# Nanobody replacements at the surface of a BrnT family toxin

An arginine projects from a loop of the target, a BrnT family toxin, placing a charged hydrogen-bond donor beside a hydrophobic patch. All structures and binding outcomes here are computed, and none is measured.

Target sequence: MRPKHCLIDKGSSMAYIADMEFEWDETKNEACLRERGFDFAYVLKAFVDPDRLVRKDHRWDYGEDRFQLMGVVEERVFVVIYTVRKRAVRIISARKANSREVTQYENNASES

Starting nanobody: DVQLVESGGGLVQAGGSLRLSCAASGFTLNDNIMYWGRQAPGKGREWVSGIIASLNIIAYASSVKGRFTISRDNAKNTLYLQMNNLKPEDTALYYCARTLGFTDPRLYWGQGTQVTVSS

Predicted starting complex, target first:
Amino acid sequence: MRPKHCLIDKGSSMAYIADMEFEWDETKNEACLRERGFDFAYVLKAFVDPDRLVRKDHRWDYGEDRFQLMGVVEERVFVVIYTVRKRAVRIISARKANSREVTQYENNASES
Amino acid sequence: DVQLVESGGGLVQAGGSLRLSCAASGFTLNDNIMYWGRQAPGKGREWVSGIIASLNIIAYASSVKGRFTISRDNAKNTLYLQMNNLKPEDTALYYCARTLGFTDPRLYWGQGTQVTVSS
């Protein structure tokens, strides 16, 4: 999903410029779709899951913090690796959760 | 001082419509993931809809999809829930919630507004 720019500025009811956007490497996105059957745009709804789990990914402290999201899209738990930049959330990778991760998600969701 | 104030609830007959508002202060909607949730008497809390306000990425619970529409007005810093074709099963205390950006999953809830749907 790419943000849209609007040429119409303040005082208009027609359009607004988004302050935050999702971004990703399109080659990785295409590989994810080809190899796993979904693209990064599909999993963006996992961020809206009120029971999502978010933790810092300590294995990847290379220049910027990386985060792991476990969240549901259409009744399935996904794992999304991402970074947060000034005006963007960058998706690094996405996959379906395995059974151990689903159990972890379910246990922690009951405590929220 | 951070607050979420819901309004627009009331008594309505089945098949009717209501529009709920959630006025936010102390933060901007665009920096948050925003939610509507509800709680019927004797039941647990159920999420209804959510939005990544800055990007208009929206999800709905299956029980309300096609009948309810979440939206926002950034100039008024207000979240909305348009509820159409209301059913008695939609009777609940409706509240909005937010998170802090994309790295903190904790939810911060408002006090709620009552919606009662009579048959």

Numbering is sequential along each chain, and residues belong to the binder unless marked as the target's. Initially, Tyr35 in CDR1 hydrogen-bonds to that arginine, target Arg52. CDR2 covers target Phe22 and Val48, while Phe102 in CDR3 lies against target Phe22 and Phe47.

## Round 1: L100P/D104N

In CDR3, Leu100 has no steady partner and Asp104 grazes target Arg52. With L100P/D104N, predicted binding is stronger, and the variant becomes the running best. Pro100 only brushes target Ile17 and Asn104 makes no lasting contact, although framework Ser62 gains a hydrogen bond to target Glu75. Proline may restrain the loop, but neither replacement is isolated.

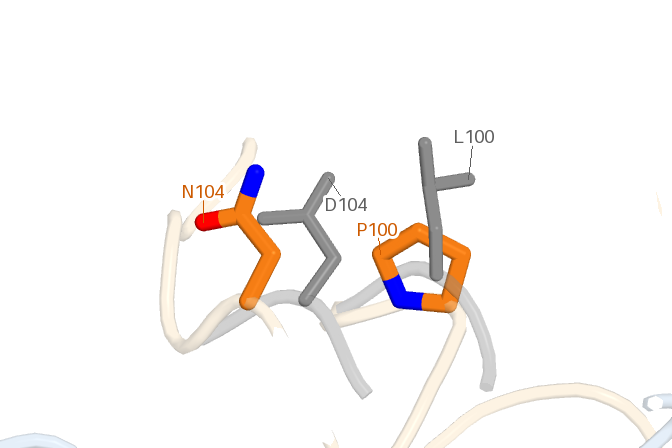
L100P/D104N with the old binder laid onto the new pose, old side chains gray and new ones orange; target residues, elsewhere blue, are too distant to draw. Here and below, any dashes link polar atoms that lie close in one sampled model; the text counts only contacts that most of the models share.

## Round 2: I33W/G101Y/P105D

Ile33 in CDR1 rests on target Val48. In CDR3, Gly101 skims target Ile17 and Arg52, and Pro105 contacts target Arg52 and Val54. I33W/G101Y/P105D is predicted to be highly unfavorable for binding. No reliable pose emerges, so crowding by the new rings is only a possible cause.

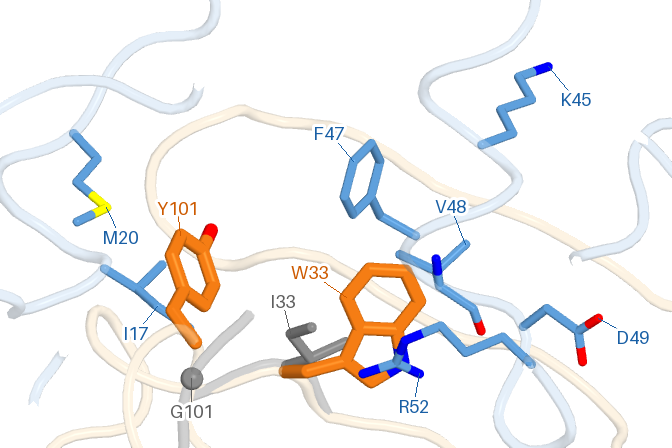
I33W/G101Y laid onto the earlier pose, near target Ile17, Phe47, Val48 and Arg52.

## Round 3: P100L/T103V/N104D

P100L/T103V/N104D reverses round 1 at two barely engaged positions and alters Thr103, which contacts target Phe67 and Val84. The computed verdict is an impaired binder. Val103 keeps the same partners, suggesting that the reversal is responsible, though losing the threonine hydroxyl may also matter.

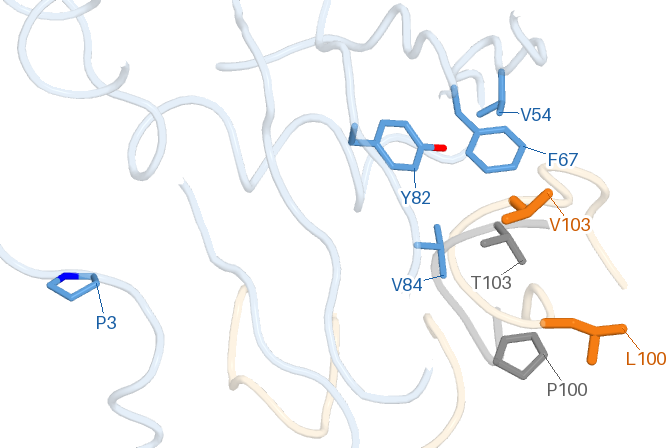
P100L/T103V with target Phe67, Tyr82 and Val84.

## Round 4: I57W/P105T

Ile57 in CDR2 spans target Phe22, Leu44, Lys45 and Val48, while Pro105 meets target Arg52 and Val54. Swapping in I57W/P105T gives a weaker predicted binder. Thr105 retains its partners, but Trp57 keeps only target Phe22 and Leu44. The pose shifts and Phe102 leaves target Phe22 and Phe47, possibly to accommodate the bulky indole.

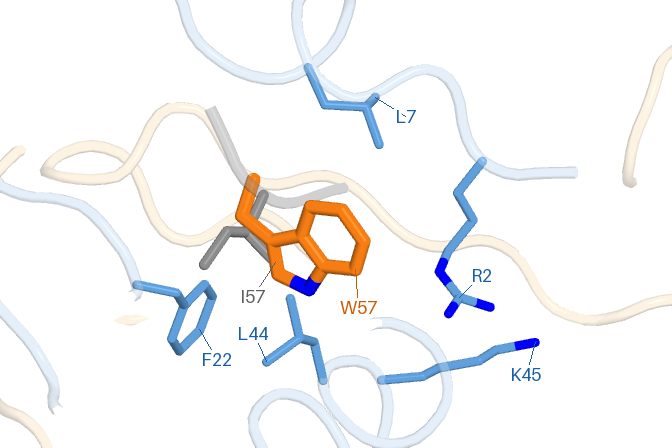
I57W with target Phe22, Leu44 and Lys45, the old binder laid onto the new pose.

## Round 5: D31Y/I51W/A59R

Asp31 in CDR1 grazes target Tyr16, Ile17 and Ala18. In CDR2, Ile51 brushes target Val48 and Ala59 contacts target Lys45. D31Y/I51W/A59R is about neutral for modelled binding and is not retained. Tyr31 hydrogen-bonds to target Asp19, and Arg59 to the backbone of target Lys45 and Val72. The shifted pose draws Phe102 off target Phe22 and Phe47, which may cancel these gains.

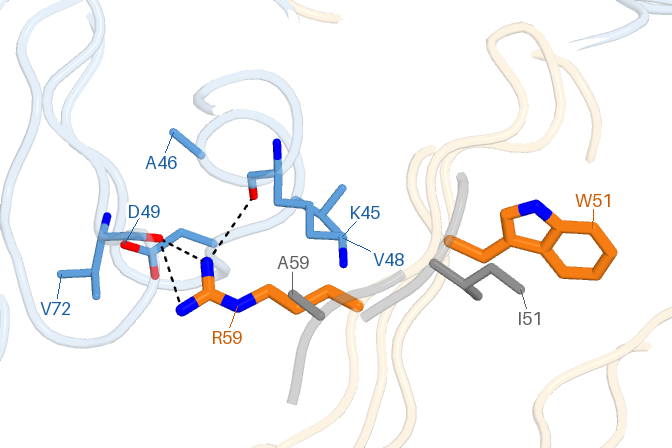
I51W/A59R with target Lys45, Val48 and Val72.

## Round 6: L55N

L55N replaces a CDR2 leucine lying against target Glu21 and Phe22. The prediction is an improved binder, which becomes the running best. Asn55 still contacts target Phe22, and both it and Ser54 hydrogen-bond to the backbone of target Met20. A small amide probably suits this accessible backbone because it offers polar pairing that leucine cannot.

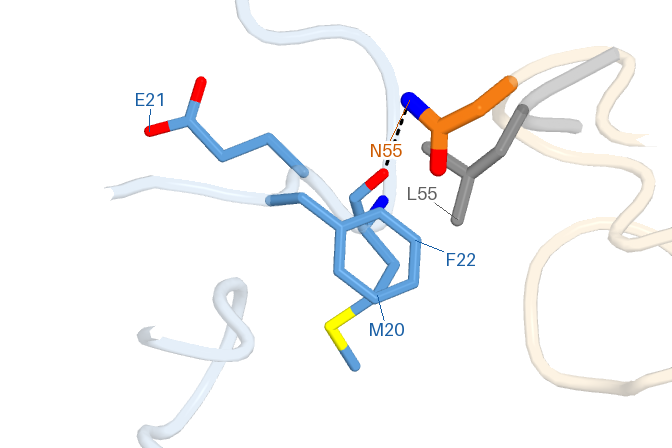
L55N with target Met20, Glu21 and Phe22.

## Round 7: I52L/F102L/P105A

Ile52 in CDR2 contacts target Phe22 and Val48, and Pro105 contacts target Arg52 and Val54. Phe102 nests among target Met20, Phe22, Phe47 and Val89, its backbone hydrogen-bonding to target Tyr82. With I52L/F102L/P105A, the binder ends up far weaker in the prediction. In a shifted pose, Leu52 keeps only target Phe22, Leu102 keeps only target Val89, and Ala105 scarcely reaches target Arg52. The combined loss of packing is the likely cause.

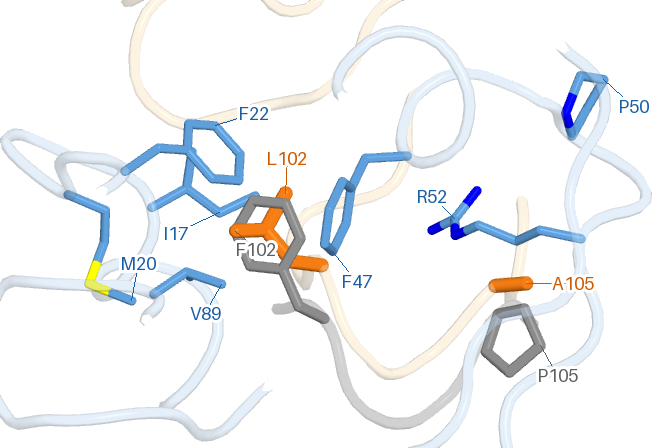
F102L/P105A with target Phe22, Phe47, Arg52 and Val89.

## Round 8: F102L

F102L alone removes the ring seated among target Met20, Phe22, Phe47 and Val89. It is unfavorable for predicted binding. The pose moves, leaving Leu102 against target Phe47 only, and its backbone hydrogen bond switches from target Tyr82 to target Arg52. With the rest of this loop unchanged, leucine appears to fill the patch less well.

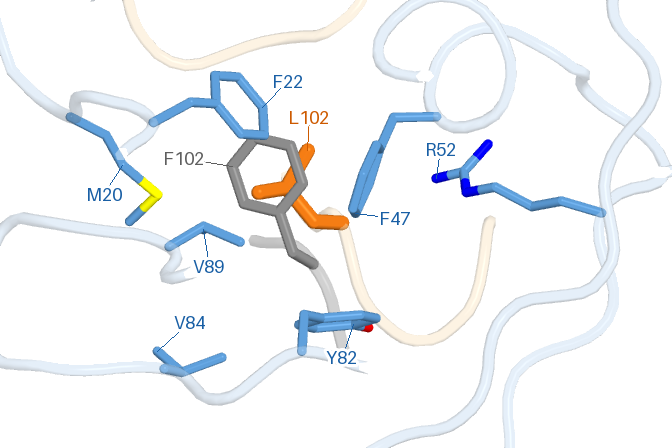
F102L with target Phe22, Phe47, Arg52 and Tyr82.

## Round 9: I52L/N55F/F102L

I52L/N55F/F102L changes residues that all contact target Phe22, with Asn55 also bonding to the backbone of target Met20. The computed verdict is a severely impaired binder. Phe55 lies along target Met20, Glu21 and Phe22 without that hydrogen bond. As the pose shifts, Leu52 loses target Val48 and Leu102 meets only target Ile17 and Val89. The CDR2 changes seem to compound the cost of F102L.

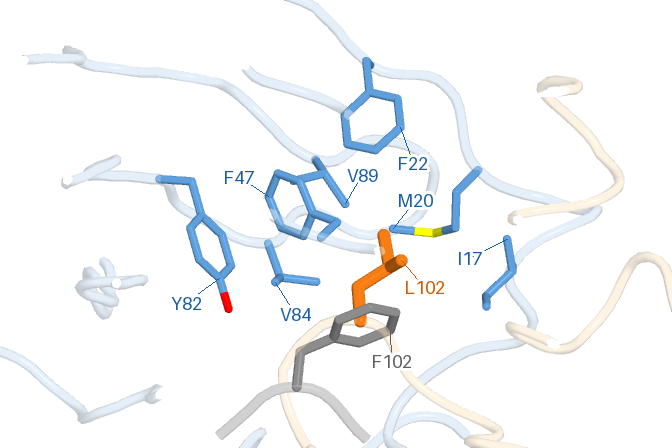
F102L with target Ile17, Phe22, Phe47 and Val89.

## Round 10: N55Y/T99W

Asn55 bonds to the backbone of target Met20, and Thr99 in CDR3 lightly touches target Arg52. Introducing N55Y/T99W leaves the modelled binder weaker. Tyr55 bonds instead to the backbone of target Phe22, and Trp99 contacts target Phe47, Arg52, Val54 and Leu69. However, the pose shifts and Tyr35 and Ser54 lose their hydrogen bonds to the target backbone, which may outweigh the added packing.

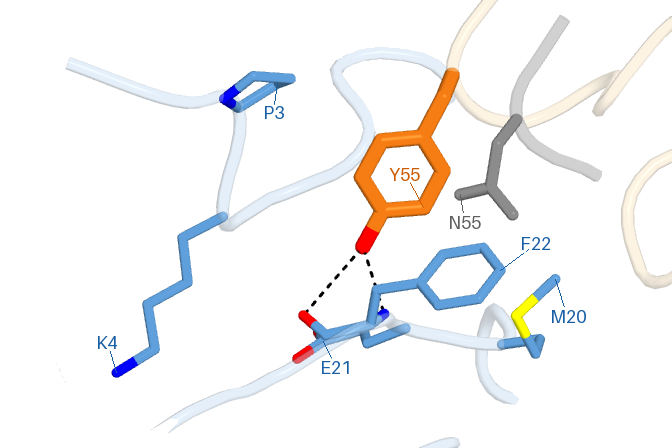
N55Y with target Met20, Glu21 and Phe22.

## Round 11: I52L/N55F/T103G

Ile52 and Asn55 both contact target Phe22, while Thr103 rests on target Phe67 and Val84. I52L/N55F/T103G is roughly neutral for predicted binding, so the running best stands. In an altered pose, Leu52 meets target Ile17 and Phe22, Phe55 covers target Met20 through Phe22, and the Gly103 backbone hydrogen-bonds to target Arg52. The same CDR2 pair fares much worse in round 9, so keeping Phe102, adding Gly103, or both probably help.

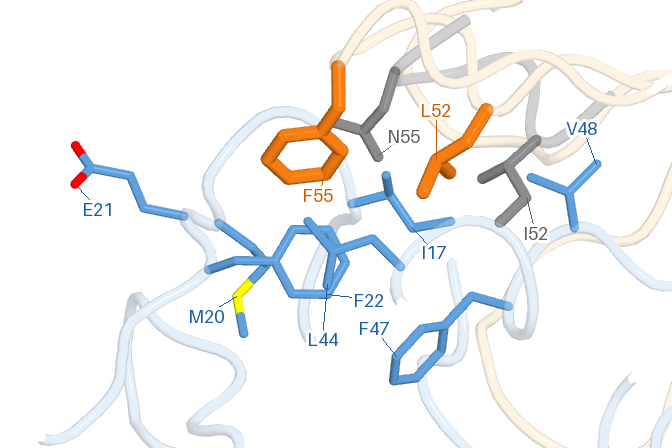
I52L/N55F with target Ile17, Met20, Glu21 and Phe22.

## Round 12: I52V/I58Y/L107M

Ile52 sits on target Phe22 and Val48, Ile58 in CDR2 grazes target Lys45, and Leu107 in CDR3 grazes target Pro50. For I52V/I58Y/L107M, the prediction is an impaired binder. Tyr58 and Met107 remain peripheral, while Val52 hardly reaches its former partners. Valine may be too short here, although its effect is not isolated.

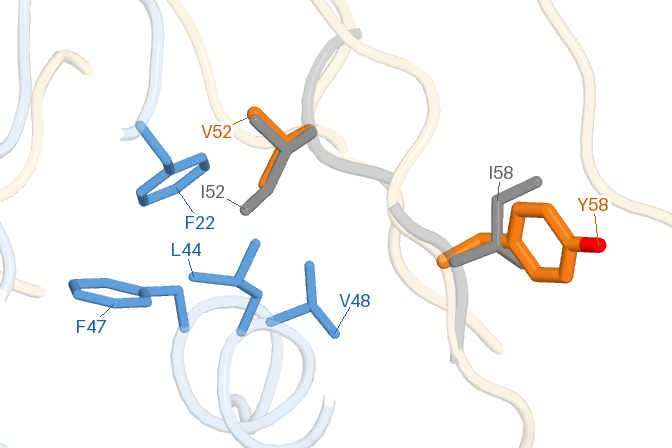
I52V/I58Y with target Phe22, Leu44, Phe47 and Val48.

## Round 13: Y35F/L107Y

Tyr35 lies on target Val48 and Pro50 and hydrogen-bonds to target Arg52 and the target Val48 backbone. Leu107 skims target Pro50. Swapping in Y35F/L107Y weakens computed binding. Phe35 preserves the packing but loses the hydrogen bonds. Tyr107 bonds to target Arg52 and the target Pro50 backbone, apparently without making up for the missing hydroxyl.

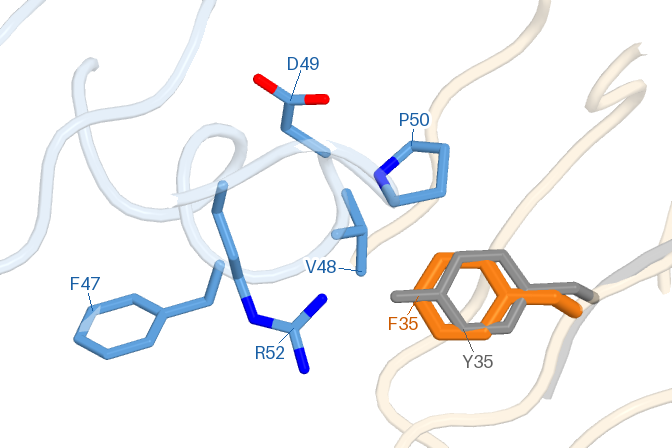
Y35F with target Val48, Pro50 and Arg52.

## Round 14: Y35I/T99D

Tyr35 bridges target Val48 and Arg52, and Thr99 just reaches that arginine. Y35I/T99D is expected to be strongly unfavorable for binding. Asp99 forms a salt bridge with target Arg52, but Ile35 retains only target Pro50 and the pose shifts. Losing both ring and hydroxyl plausibly costs more than the charge pair returns.

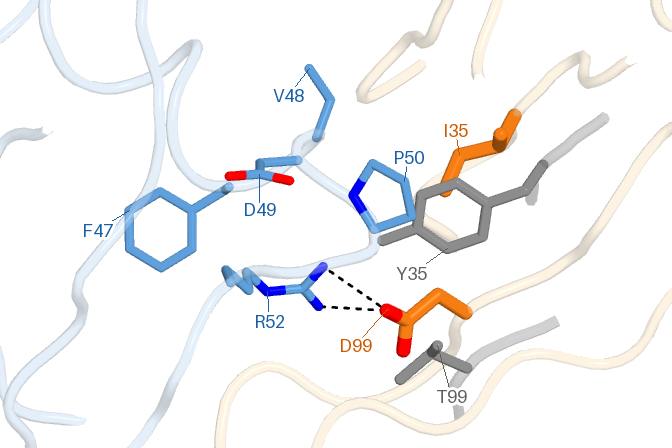
Y35I/T99D with target Val48, Pro50 and Arg52.

## Round 15: S54I/F102L/N104D

Ser54 in CDR2 bonds to the backbone of target Met20, Phe102 fills the hydrophobic patch, and Asn104 has no steady partner. The modelled verdict on S54I/F102L/N104D is an impaired binder. Ile54 loses the hydrogen bond and Asp104 stays unengaged. In a shifted pose, Leu102 contacts target Phe47 and Val89 and bonds through its backbone to target Arg52. The result resembles round 8, so F102L may account for much of it.

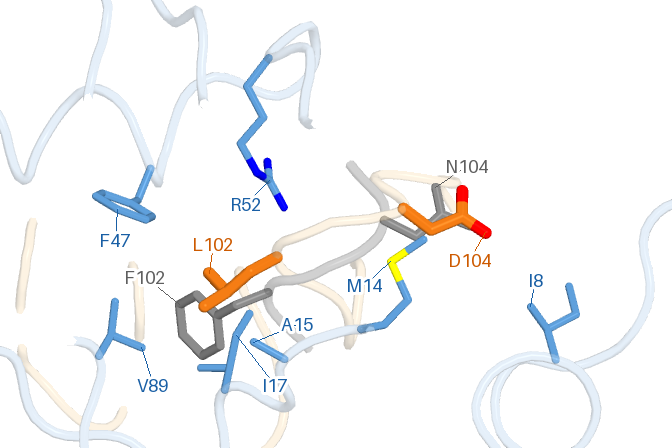
F102L/N104D with target Phe47, Arg52 and Val89, the old binder laid onto the new pose.

## Round 16: N55L/P100L

Asn55 engages target Met20 and Phe22, whereas Pro100 has no persistent contact. With N55L/P100L, the binder is predicted to end up much weaker. Leu55 keeps target Phe22 but loses the hydrogen bond, Leu100 finds no partner, and Ile57 leaves target Phe22. Contacts alone may not explain so large a drop, which hints that Pro100 shapes the loop.

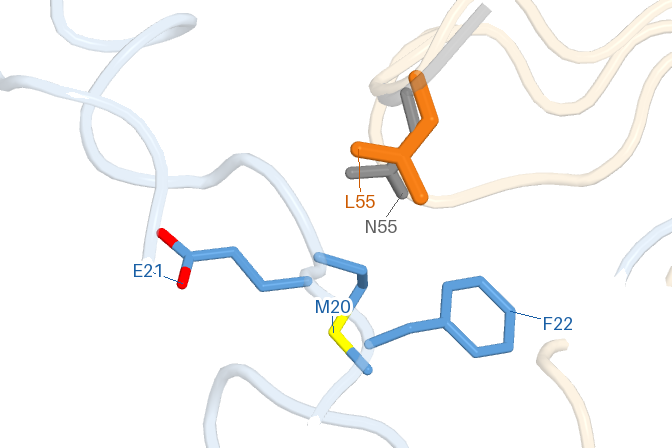
N55L with target Met20, Glu21 and Phe22.

## Round 17: S54A/F102L/T103G

Ser54 bonds to the backbone of target Met20, Phe102 occupies the hydrophobic patch, and Thr103 contacts target Phe67 and Val84. S54A/F102L/T103G is favorable for predicted binding and becomes the running best. The pose shifts, bringing Ala54 onto target Ile17 and Leu102 against target Ile17, Phe22 and Phe47. The backbones of Leu102 and Gly103 hydrogen-bond to target Arg52. Because F102L alone is unfavorable, its context evidently matters. Glycine may let the loop seat the leucine, though Ala54 could also contribute.

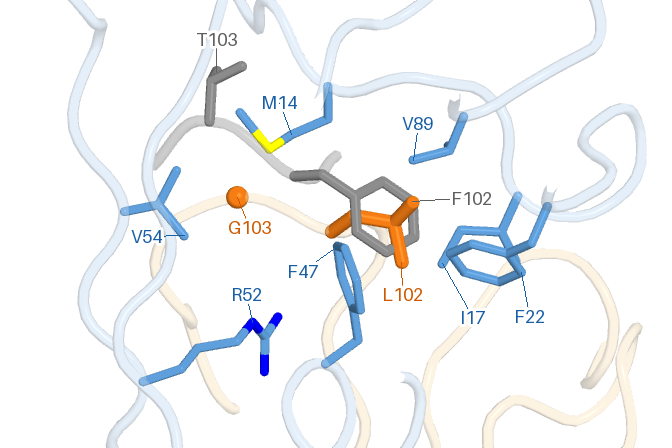
F102L/T103G with target Ile17, Phe22, Phe47 and Arg52.

## Round 18: Y35N/G50R/L102R

Tyr35 engages target Val48, Pro50 and Arg52, Gly50 in CDR2 grazes target Val48, and Leu102 contacts target Ile17, Phe22 and Phe47. For Y35N/G50R/L102R, the computed verdict is a greatly impaired binder. No dependable pose is available to explain it. Shortening Tyr35 and introducing large charged side chains at a nonpolar surface are both plausible causes.

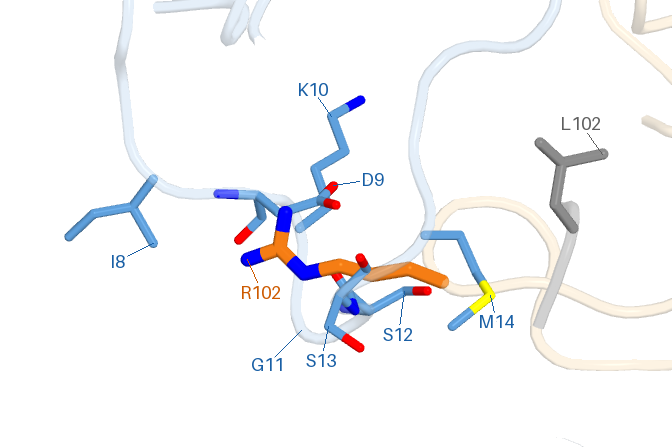
L102R laid onto the earlier pose, near target Ile8 through Met14.

## The overall best design

The round 17 design is the overall best, with far better predicted binding than the start and a confidently modelled interface. It carries S54A/L55N/L100P/F102L/T103G/D104N.

Final sequence: DVQLVESGGGLVQAGGSLRLSCAASGFTLNDNIMYWGRQAPGKGREWVSGIIAANNIIAYASSVKGRFTISRDNAKNTLYLQMNNLKPEDTALYYCARTPGLGNPRLYWGQGTQVTVSS

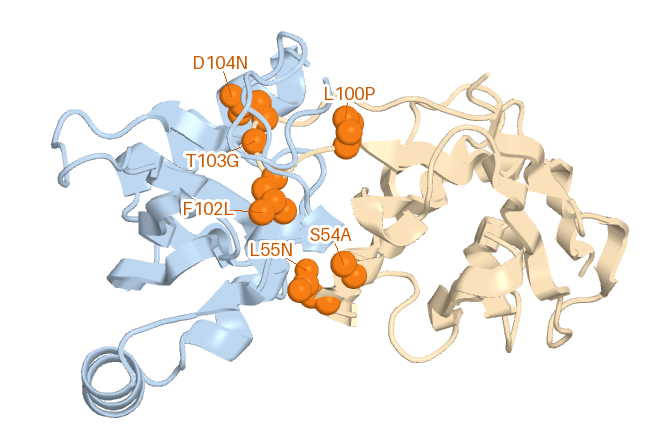
The final complex, with the target pale blue, the binder pale orange and side chains that differ from the start as orange spheres.

## What this target wants from a binder

The predictions favor nonpolar coverage of target Ile17, Phe22, Phe47 and Val48, bordered by hydrogen bonds. Isoleucines at binder positions 52 and 57 supply much of that packing, with Ala54 beside them and framework Trp47 on target Pro50. Position 35 favors tyrosine, whose hydroxyl can link target Arg52 to the target Val48 backbone. Position 55 favors asparagine for pairing with the target Met20 backbone. At the rim, Ser62 hydrogen-bonds to target Glu75 and Lys65 forms a salt bridge with target Glu74.

In CDR3, the predictions favor Pro100 with Asn104, a retained Pro105, and a hydrophobic residue at 102 matched to its surroundings. Phenylalanine does better beside Thr103, whereas leucine succeeds with Gly103 and Ala54, where the backbone of residues 101 to 103 engages target Arg52.

The predictions disfavor removing the Tyr35 hydroxyl, thinning several packing contacts at once, and placing charge or much greater bulk against the hydrophobic patch, although these lessons come from combined replacements. New contacts appear to help little when they displace the central ones.